Q: The target is EACC1, effector-associated constant component 1 from Streptomycetaceae.

Target sequence: MELEVQVHGGGDRGSDLRSLHAWLGADPAVRRSAAVSFVEGSAEPGSMGGLLEAVQLVTENGWSAASFVMTVVTWRQTRSRPPRVTVRRGDVEVTLLEGTDTEVRQVLEMLAQQPGSVEDGE

Starting nanobody, numbered sequentially: QVQLVESGGGLVQAGGSLKVSCAASGRTISDYSMAWFRQAPGKEREFVSGILFDTALVYADSVKGRFTISRDNTKNTVSLQMDSLKPEDTAVYYCAALSRTGPIRLSPDNFGYWGQGTQVTVSS

This is the structural model for those sequences.
């Protein structure tokens, strides 16, 4: 499964994305079951290189949606200007707004779970 | 029980705009996740956009940047503003509701309440 995470409305987007990448890479459960990388835009004429646009996760079997969700939620709480977070999975894009911790977790878990891996989702 | 009635469909030229609305009665829409689905002739019903409780706005990639979902709790309505319309957007548009119980999934089978639909036709 591939997830792409973008941030908006916080401080510097590049700084926020580098921080998020570091937090996801430091979580043992995420590190064991996903490859976390940057997504860069095209270089502009006269530019030294591409701009950071997103953090990408490529997940494997044994992936923990709960660890991903907790890391993103906790990371946002550490920002002086918490950014809005958009998560893309396949052809669906979700922008997180307000909500209870339970509701936010349910939405992120829906996005972060692989199809057919939920056996008790009644 | 919530009852849903769509309105605002019609014929529009490609590149034009249209707003469809969904009026709910019987229950307050803030108690539901609200979504728009569409069905073109010969195709399966597909997800377009949704408001999941108060928590998230969701768009299918095919409509991102062109369509805007909104909710007015005072009027108990959900609306879909459709800009930069293409002939491929031609379909019957359905309003649907999902109660707060159970897992969140964006397939039509997961939504328990539906309107009768409103036709949107985009000519080239």
């Amino acid at each position: 499964m591939e997830l792409e995470v973008q941030v908006h409305g916080g401080g510097d987007r590049g700084s926020d994305l580098r921080s998020l990448h570091a937090w996801l890479g430091a979580d043992p459960a995420v590190r064991r079951s996903a490859a976390v990388s940057f997504v860069e835009g095209s270089a502009e004429p006269g530019s030294m290189g591409g701009l950071l646009e997103a953090v990408q996760l490529v997940t494997e079997n044994g992936w923990s949606a709960a660890s991903f969700v907790m890391t993103v939620v906790t990371w946002r709480q550490t920002r002086s200007r918490p950014p809005r977070v958009t998560v893309r999975r396949g052809d669906v894009e979700v922008t997180l707004l307000e909500g209870t911790d339970t509701e936010v977790r349910q939405v992120l878990e829906m996005l972060a779970q692989q199809p057919g891996s939920v056996e008790d989702g009644e | 029980q919530v009852q849903l009635v769509e309105s605002g469909g019609g014929l529009v030229q490609a590149g034009g705009s249209l707003k469809v609305s969904c009026a709910a009665s019987g229950r307050t829409i803030s108690d539901y996740s609200m979504a728009w689905f569409r069905q073109a002739p010969g195709k399966e019903r597909e997800f377009v956009s949704g408001i999941l409780f108060d928590t998230a706005l969701v768009y299918a990639d095919s409509v991102k940047g062109r369509f805007t979902i909104s909710r007015d709790n005072t009027k108990n309505t959900v609306s879909l503003q459709m800009d930069s319309l293409k002939p491929e957007d031609t379909a019957v548009y359905y309003c649907a509701a999902l109660s707060r119980t159970g897992p969140i999934r964006l397939s039509p089978d997961n939504f328990g309440y539906w309107g009768q639909g409103t036709q949107v036709t985009v000519s080239s």

A: All structures and binding effects here are computed estimates that only experiments could confirm.

Q: Binder F53, in CDR2, grazes target E103. In which direction is F53W predicted to push binding?

A: Sharply downward. The mutant has no reliable pose on the target. The larger ring may be hard to accommodate in this design, though such a faint contact explains little.

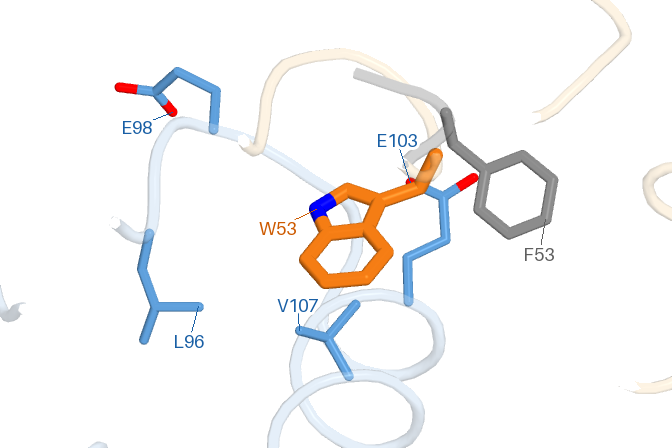
F53W overlaid on the starting pose near target E103 and V107, with the old side chain gray, the new one orange and target residues blue. Dashes in these pictures mark polar contacts in a single prediction; the discussion ignores those that don't recur across predictions.

Q: Binder L57, also in CDR2, forms a backbone hydrogen bond with target T95 and rests against target L97. What's the likely effect of L57I?

A: Likely a large loss in binding, with no dependable complex. Isoleucine is similarly hydrophobic but branches closer to the backbone, so shape may matter here.

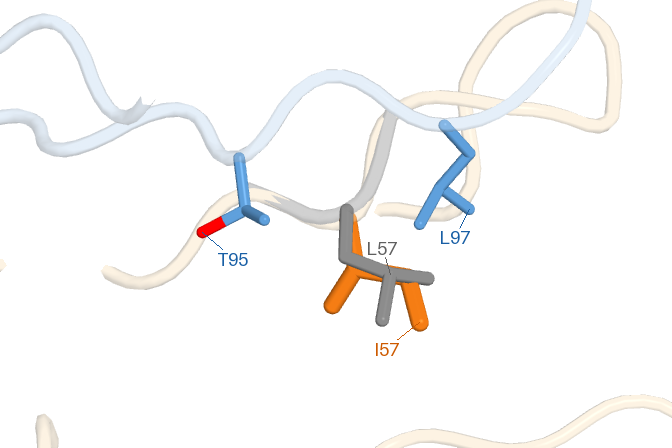
L57I overlaid on the starting pose beside target T95 and L97.

Q: Binder T55 in CDR2 hydrogen-bonds to target L97, E98 and E103 and touches target V104. Binder Y59 pairs backbones with target E93, while binder P103 in CDR3 has no lasting contact. Will the target be bound less tightly after T55M+Y59G+P103V?

A: Yes, far less tightly by prediction, and the pose becomes uncertain. Methionine lacks threonine's hydroxyl and glycine could loosen the paired backbone, but no single mutation can be blamed.

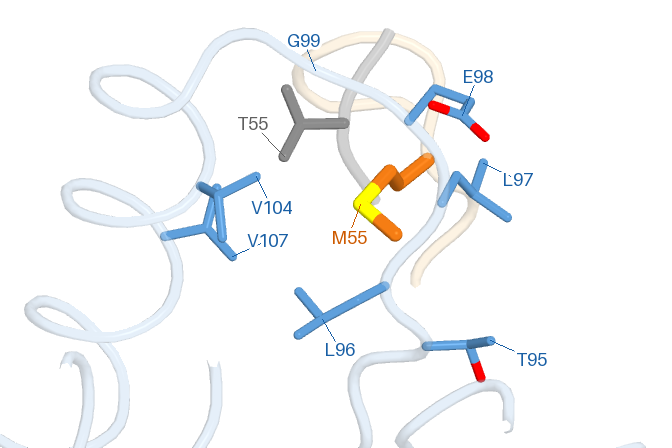
T55M overlaid on the starting pose near target L97, E98 and V104.

Q: Binder L106, in CDR3, leans on target V92. Which way is L106Y expected to move binding?

A: Steeply downward, with no convincing placement. A long aromatic side chain with a polar tip may suit this hydrophobic spot poorly.

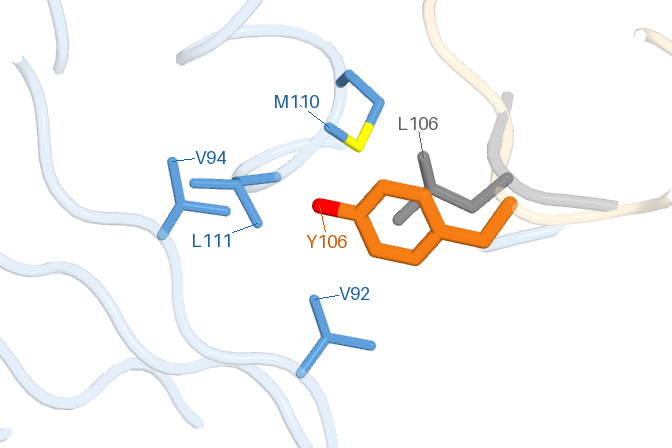
L106Y overlaid on the starting pose near target V92, V94 and M110.

Q: Binder I104, in CDR3, lies against Q106 and M110 on a target helix, and binder F53 skims target E103. What's the likely effect of F53W+I104P?

A: Likely a heavy loss in binding, again without a trustworthy pose. Proline could distort the loop, but F53W alone already does this badly, so proline's share is unknown.

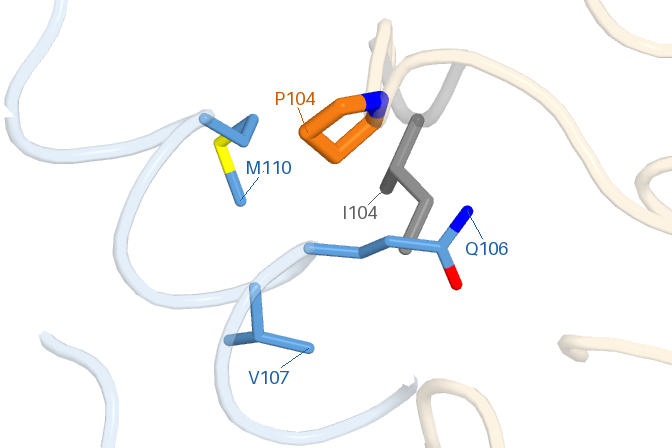
I104P overlaid on the starting pose beside target Q106, V107 and M110.

Q: Back at binder L57, which contacts target T95 and L97, will binding be weaker after L57T?

A: Yes, much weaker in the prediction, and no pose stands out. Threonine branches early like isoleucine and offers less hydrophobic surface, so it probably covers target L97 poorly.

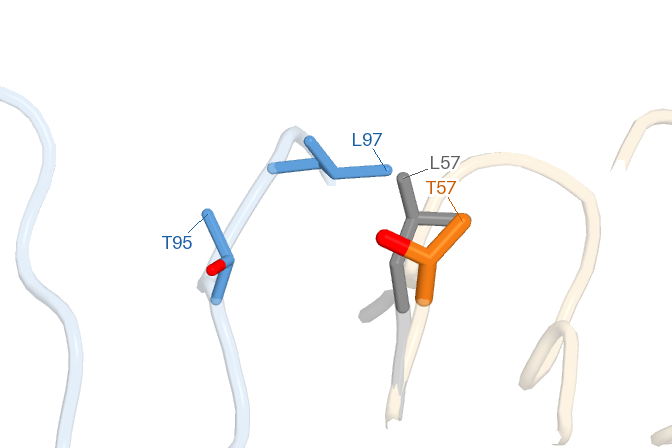
L57T overlaid on the starting pose beside target T95 and L97.

Q: Binder V58 and Y59, in CDR2, meet target V94 and E93 respectively, and binder P103 has no steady partner. In which direction is V58K+Y59H+P103F predicted to push binding?

A: Far downward, leaving the complex undefined. Lysine would bring a charge against hydrophobic target V94, which is one possible cause among three simultaneous changes.

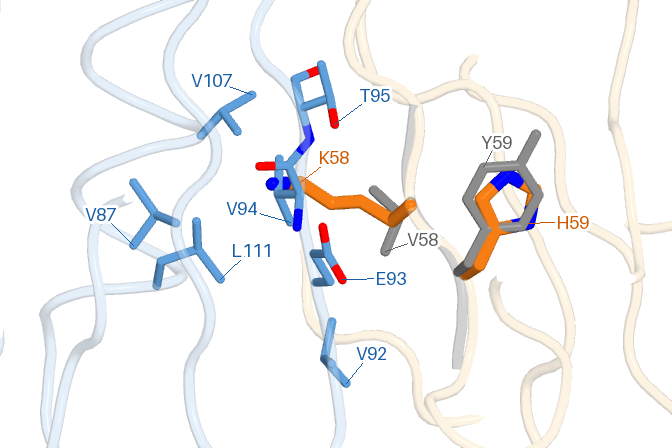
V58K+Y59H overlaid on the starting pose near target V92, E93 and V94.

Q: What's the likely effect of V58Y alone, replacing the binder valine that touches target V94?

A: Likely a major loss in binding, with no credible pose. Tyrosine and lysine are both much longer than valine, so space at this position may be tight.

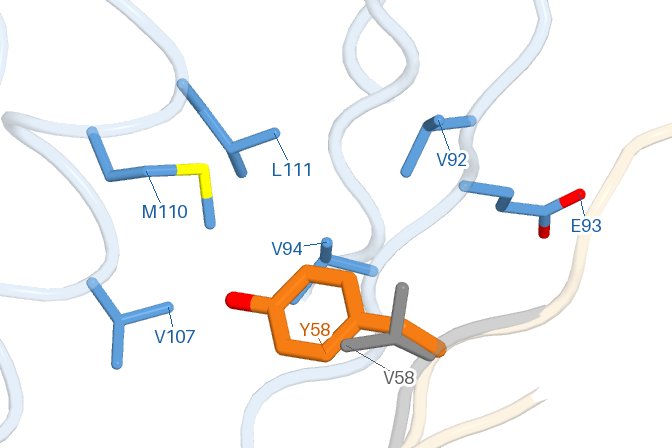
V58Y overlaid on the starting pose near target V94, V107 and L111.

Q: Will the target be bound less tightly after L57E, which puts an acid where the binder's leucine meets target T95 and L97?

A: Yes, the prediction is far less tightly, without a settled pose. A charged group is a poor partner for a leucine. All three replacements suggest that binder L57 supplies both the shape and the hydrophobic surface this spot favors.

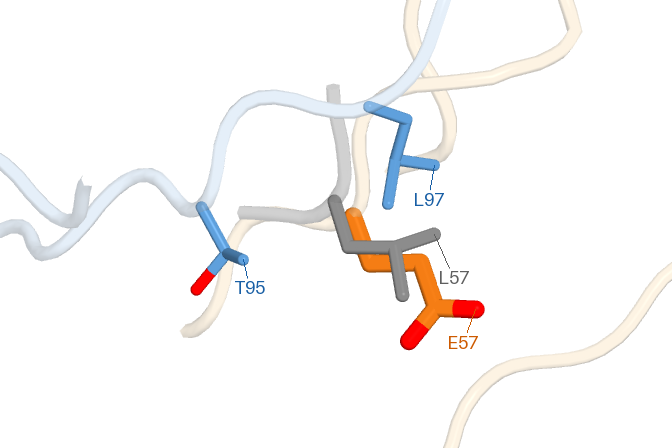
L57E overlaid on the starting pose beside target T95 and L97.

Q: Binder T55 hydrogen-bonds to target L97, E98 and E103 and nestles against target E103 and V104. Which way should T55S move binding?

A: Strongly downward in the prediction, with no reliable placement. Serine keeps the hydroxyl but drops the methyl, which probably helps fill the space by the target helix. The starting design remains the current lead.

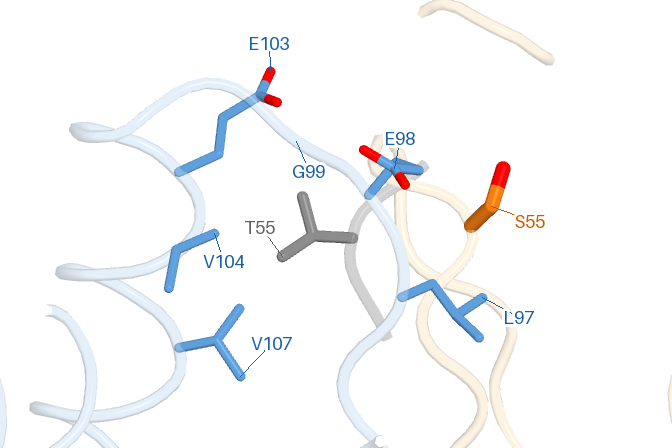
T55S overlaid on the starting pose near target L97, E98, E103 and V104.

Q: Binder D54 in CDR2 brushes target L97 and E98, binder V58 touches target V94, and binder I104 meets target Q106 and M110. What's the likely effect of D54E+V58A+I104L?

A: Likely a gain in binding, and this becomes the current lead. Binder E54 still only brushes the same residues, and binder A58 lightly touches target E93 and V94. Binder L104 keeps target M110 and trades target Q106 for V107. That more hydrophobic pairing may help, as may reduced bulk at binder position 58, but their contributions cannot be separated.

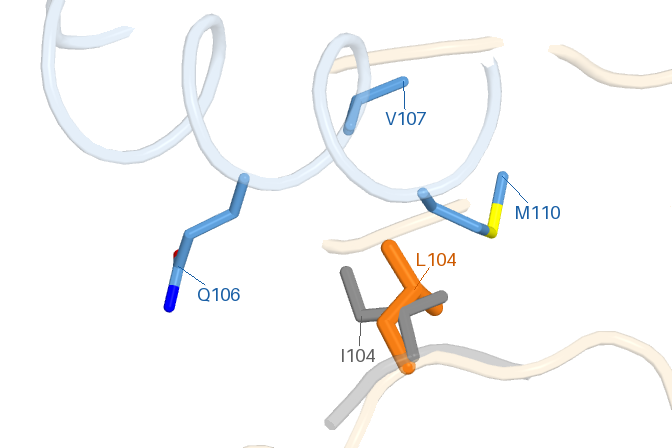
I104L beside target Q106, V107 and M110.

Q: In the current lead, binder F53 rests on target E103 and Q106, and binder Y59 pairs backbones with target E93. Will binding be weaker after F53W+Y59I?

A: No, it is predicted to be stronger, and both mutations join the current lead. Binder W53 keeps those contacts and reaches target V107, which binder T55 now touches too. Binder I59 retains the backbone bond.

The broader ring plausibly covers more of the helix. Since F53W fares badly in the starting design, its effect may depend on the preceding mutations or on Y59I, and it cannot take sole credit.

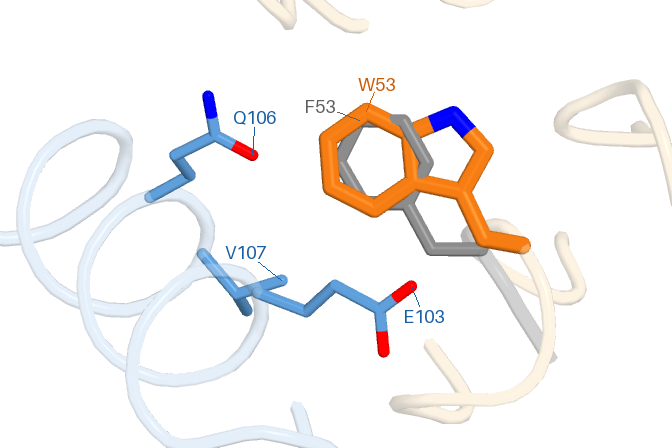
F53W beside target E103, Q106 and V107.

Q: Binder T55 now contacts target L97, E103, V104 and V107. Binder L57 meets target T95 and L97, and binder R105 in CDR3 skims target M110. In which direction is T55Y+L57E+R105W predicted to push binding?

A: Sharply downward. The hydrogen bonds at binder positions 55 and 57 survive, and E57 still touches target L97. Binder W105 finds target R89 and P115, and binder A58 settles against target V94. However, binder Y55 loses target V104 and V107, and binder L104 loses target M110. Poorer packing on the helix may outweigh the additions, and L57E is already suspect on its own.

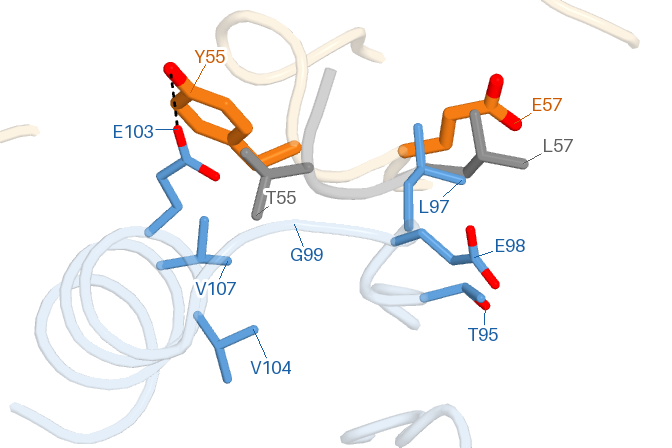
T55Y+L57E near target T95, L97, E103, V104 and V107.

Q: Binder A56, in CDR2, sits against target L96 and V107, with binder L57 on target T95 and L97 and binder R105 just reaching target M110. What's the likely effect of A56R+L57E+R105V?

A: Likely a large loss in binding, with no dependable pose. Arginine would put a long, charged side chain where a methyl fits against hydrophobic residues. With L57E also present, though, the cause remains open.

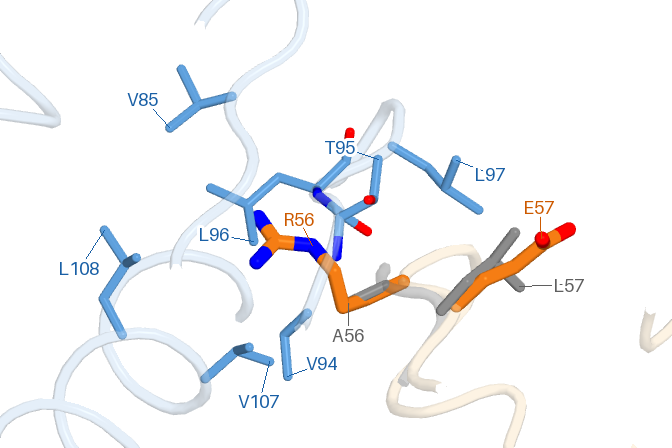
A56R+L57E overlaid on the current lead's pose near target L96, L97 and V107.

Q: Binder G102, in CDR3, has no lasting contact with the target. Will the target be bound less tightly after G102E?

A: No, more tightly according to the prediction, so G102E enters the current lead. The glutamate has no steady target contact either, but binder T55 now lies against target E98 and regains the backbone bond to it seen in the starting design. Replacing a flexible glycine might steady the loop, although the contacts do not reveal the mechanism.

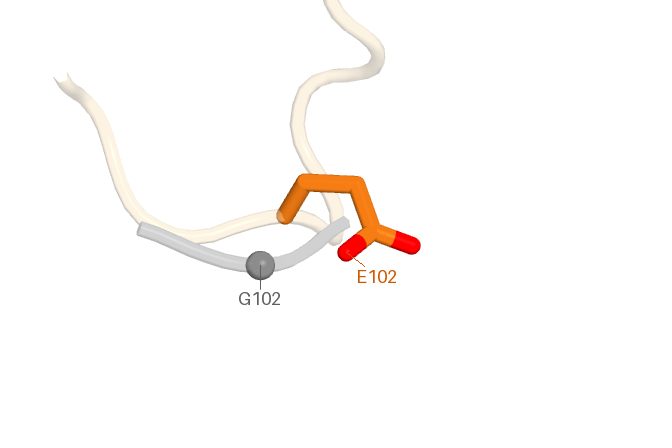
G102E, with no target residue close enough to be drawn.

Q: Binder I59 makes a backbone hydrogen bond with target E93. Which way is I59L expected to move binding?

A: Nowhere; it stays about level, and the current lead keeps isoleucine. Leucine makes the same bond. Because the contact runs through the backbone, similar side chains are probably interchangeable here.

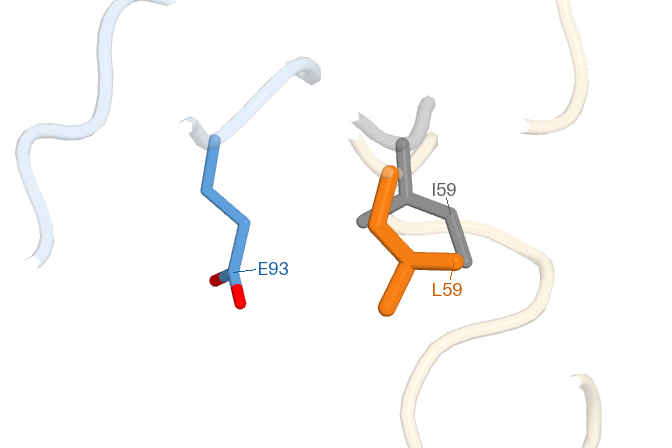
I59L beside target E93.

Q: Binder L52, in CDR2, presses against target V107. What's the likely effect of L52Y?

A: Likely a severe loss in binding, with no convincing complex. Several binder side chains already gather around target V107, perhaps leaving no room for a tyrosine ring and its hydroxyl.

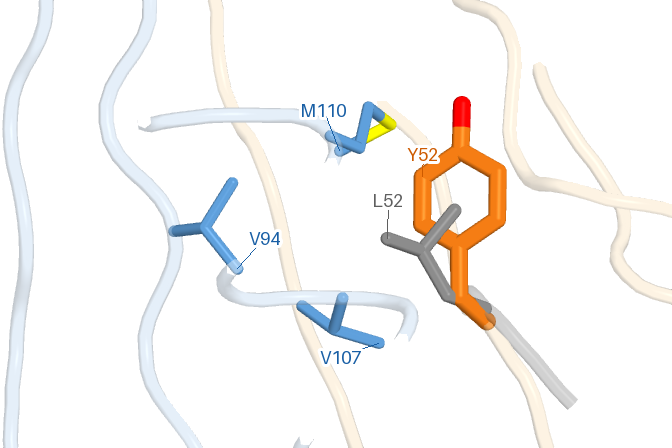
L52Y overlaid on the current lead's pose near target V94, V107 and M110.

Q: Binder L98 and G112, both in CDR3, have no steady contact with the target. Will binding be weaker after L98I+G112D?

A: Yes, it is predicted to be far weaker. Neither new residue engages the target, yet binder T55 loses its bond and packing with target E98, and binder L104 loses target V107. A change in loop shape might spread to the interface, but either mutation could be responsible.

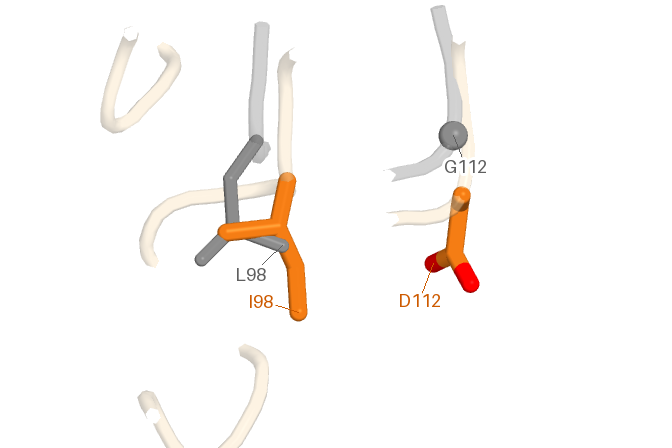
L98I+G112D, with no target residue close enough to be drawn.

Q: Which design comes out best overall?

A: The one carrying F53W+D54E+V58A+Y59I+G102E+I104L. It is predicted to bind far better than the starting design, and its modelled interface is well defined.

Final sequence: QVQLVESGGGLVQAGGSLKVSCAASGRTISDYSMAWFRQAPGKEREFVSGILWETALAIADSVKGRFTISRDNTKNTVSLQMDSLKPEDTAVYYCAALSRTEPLRLSPDNFGYWGQGTQVTVSS

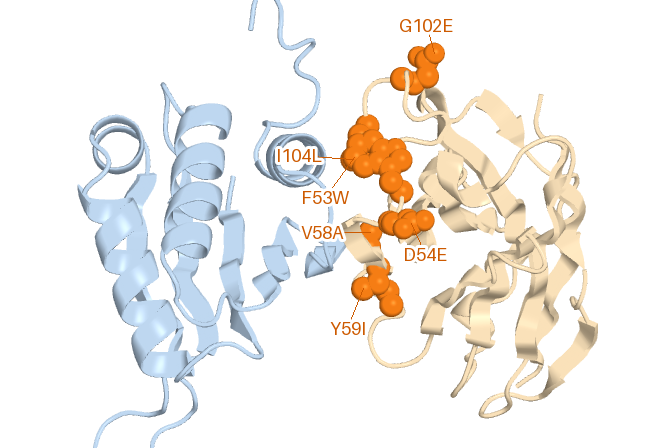
The whole final complex, with the target pale blue, the binder pale orange and side chains that differ from the start as orange spheres.

Q: What does this target want from a binder?

A: The predictions favor backbone pairing along a target strand and its adjoining loops, combined with close packing on the nearby helix. Binder D61, I59, L57 and T55 supply backbone bonds to target D91, E93, T95 and L97/E98 respectively. On the helix, binder L52, W53, T55, A56 and L104 surround target V107, while binder L104 and L106 cover target M110. Salt bridges join binder K64 to target E93 and binder R100 to target E103, though no mutant tests them.

In the binder, the predictions favor leucine at 52, 57 and 106, and threonine, with both hydroxyl and methyl, at 55. Small side chains appear to suit 56 and 58, and either isoleucine or leucine serves at 59. Tryptophan at 53 and leucine at 104 are supported only in combination with other mutations, while glutamate at 102 seems to help indirectly.

They disfavor tyrosine at binder positions 52, 58 and 106, charge against the target's hydrophobic residues, and even conservative swaps at 55 and 57. CDR3 positions away from the target also call for care, since changes there can shift predicted binding in either direction.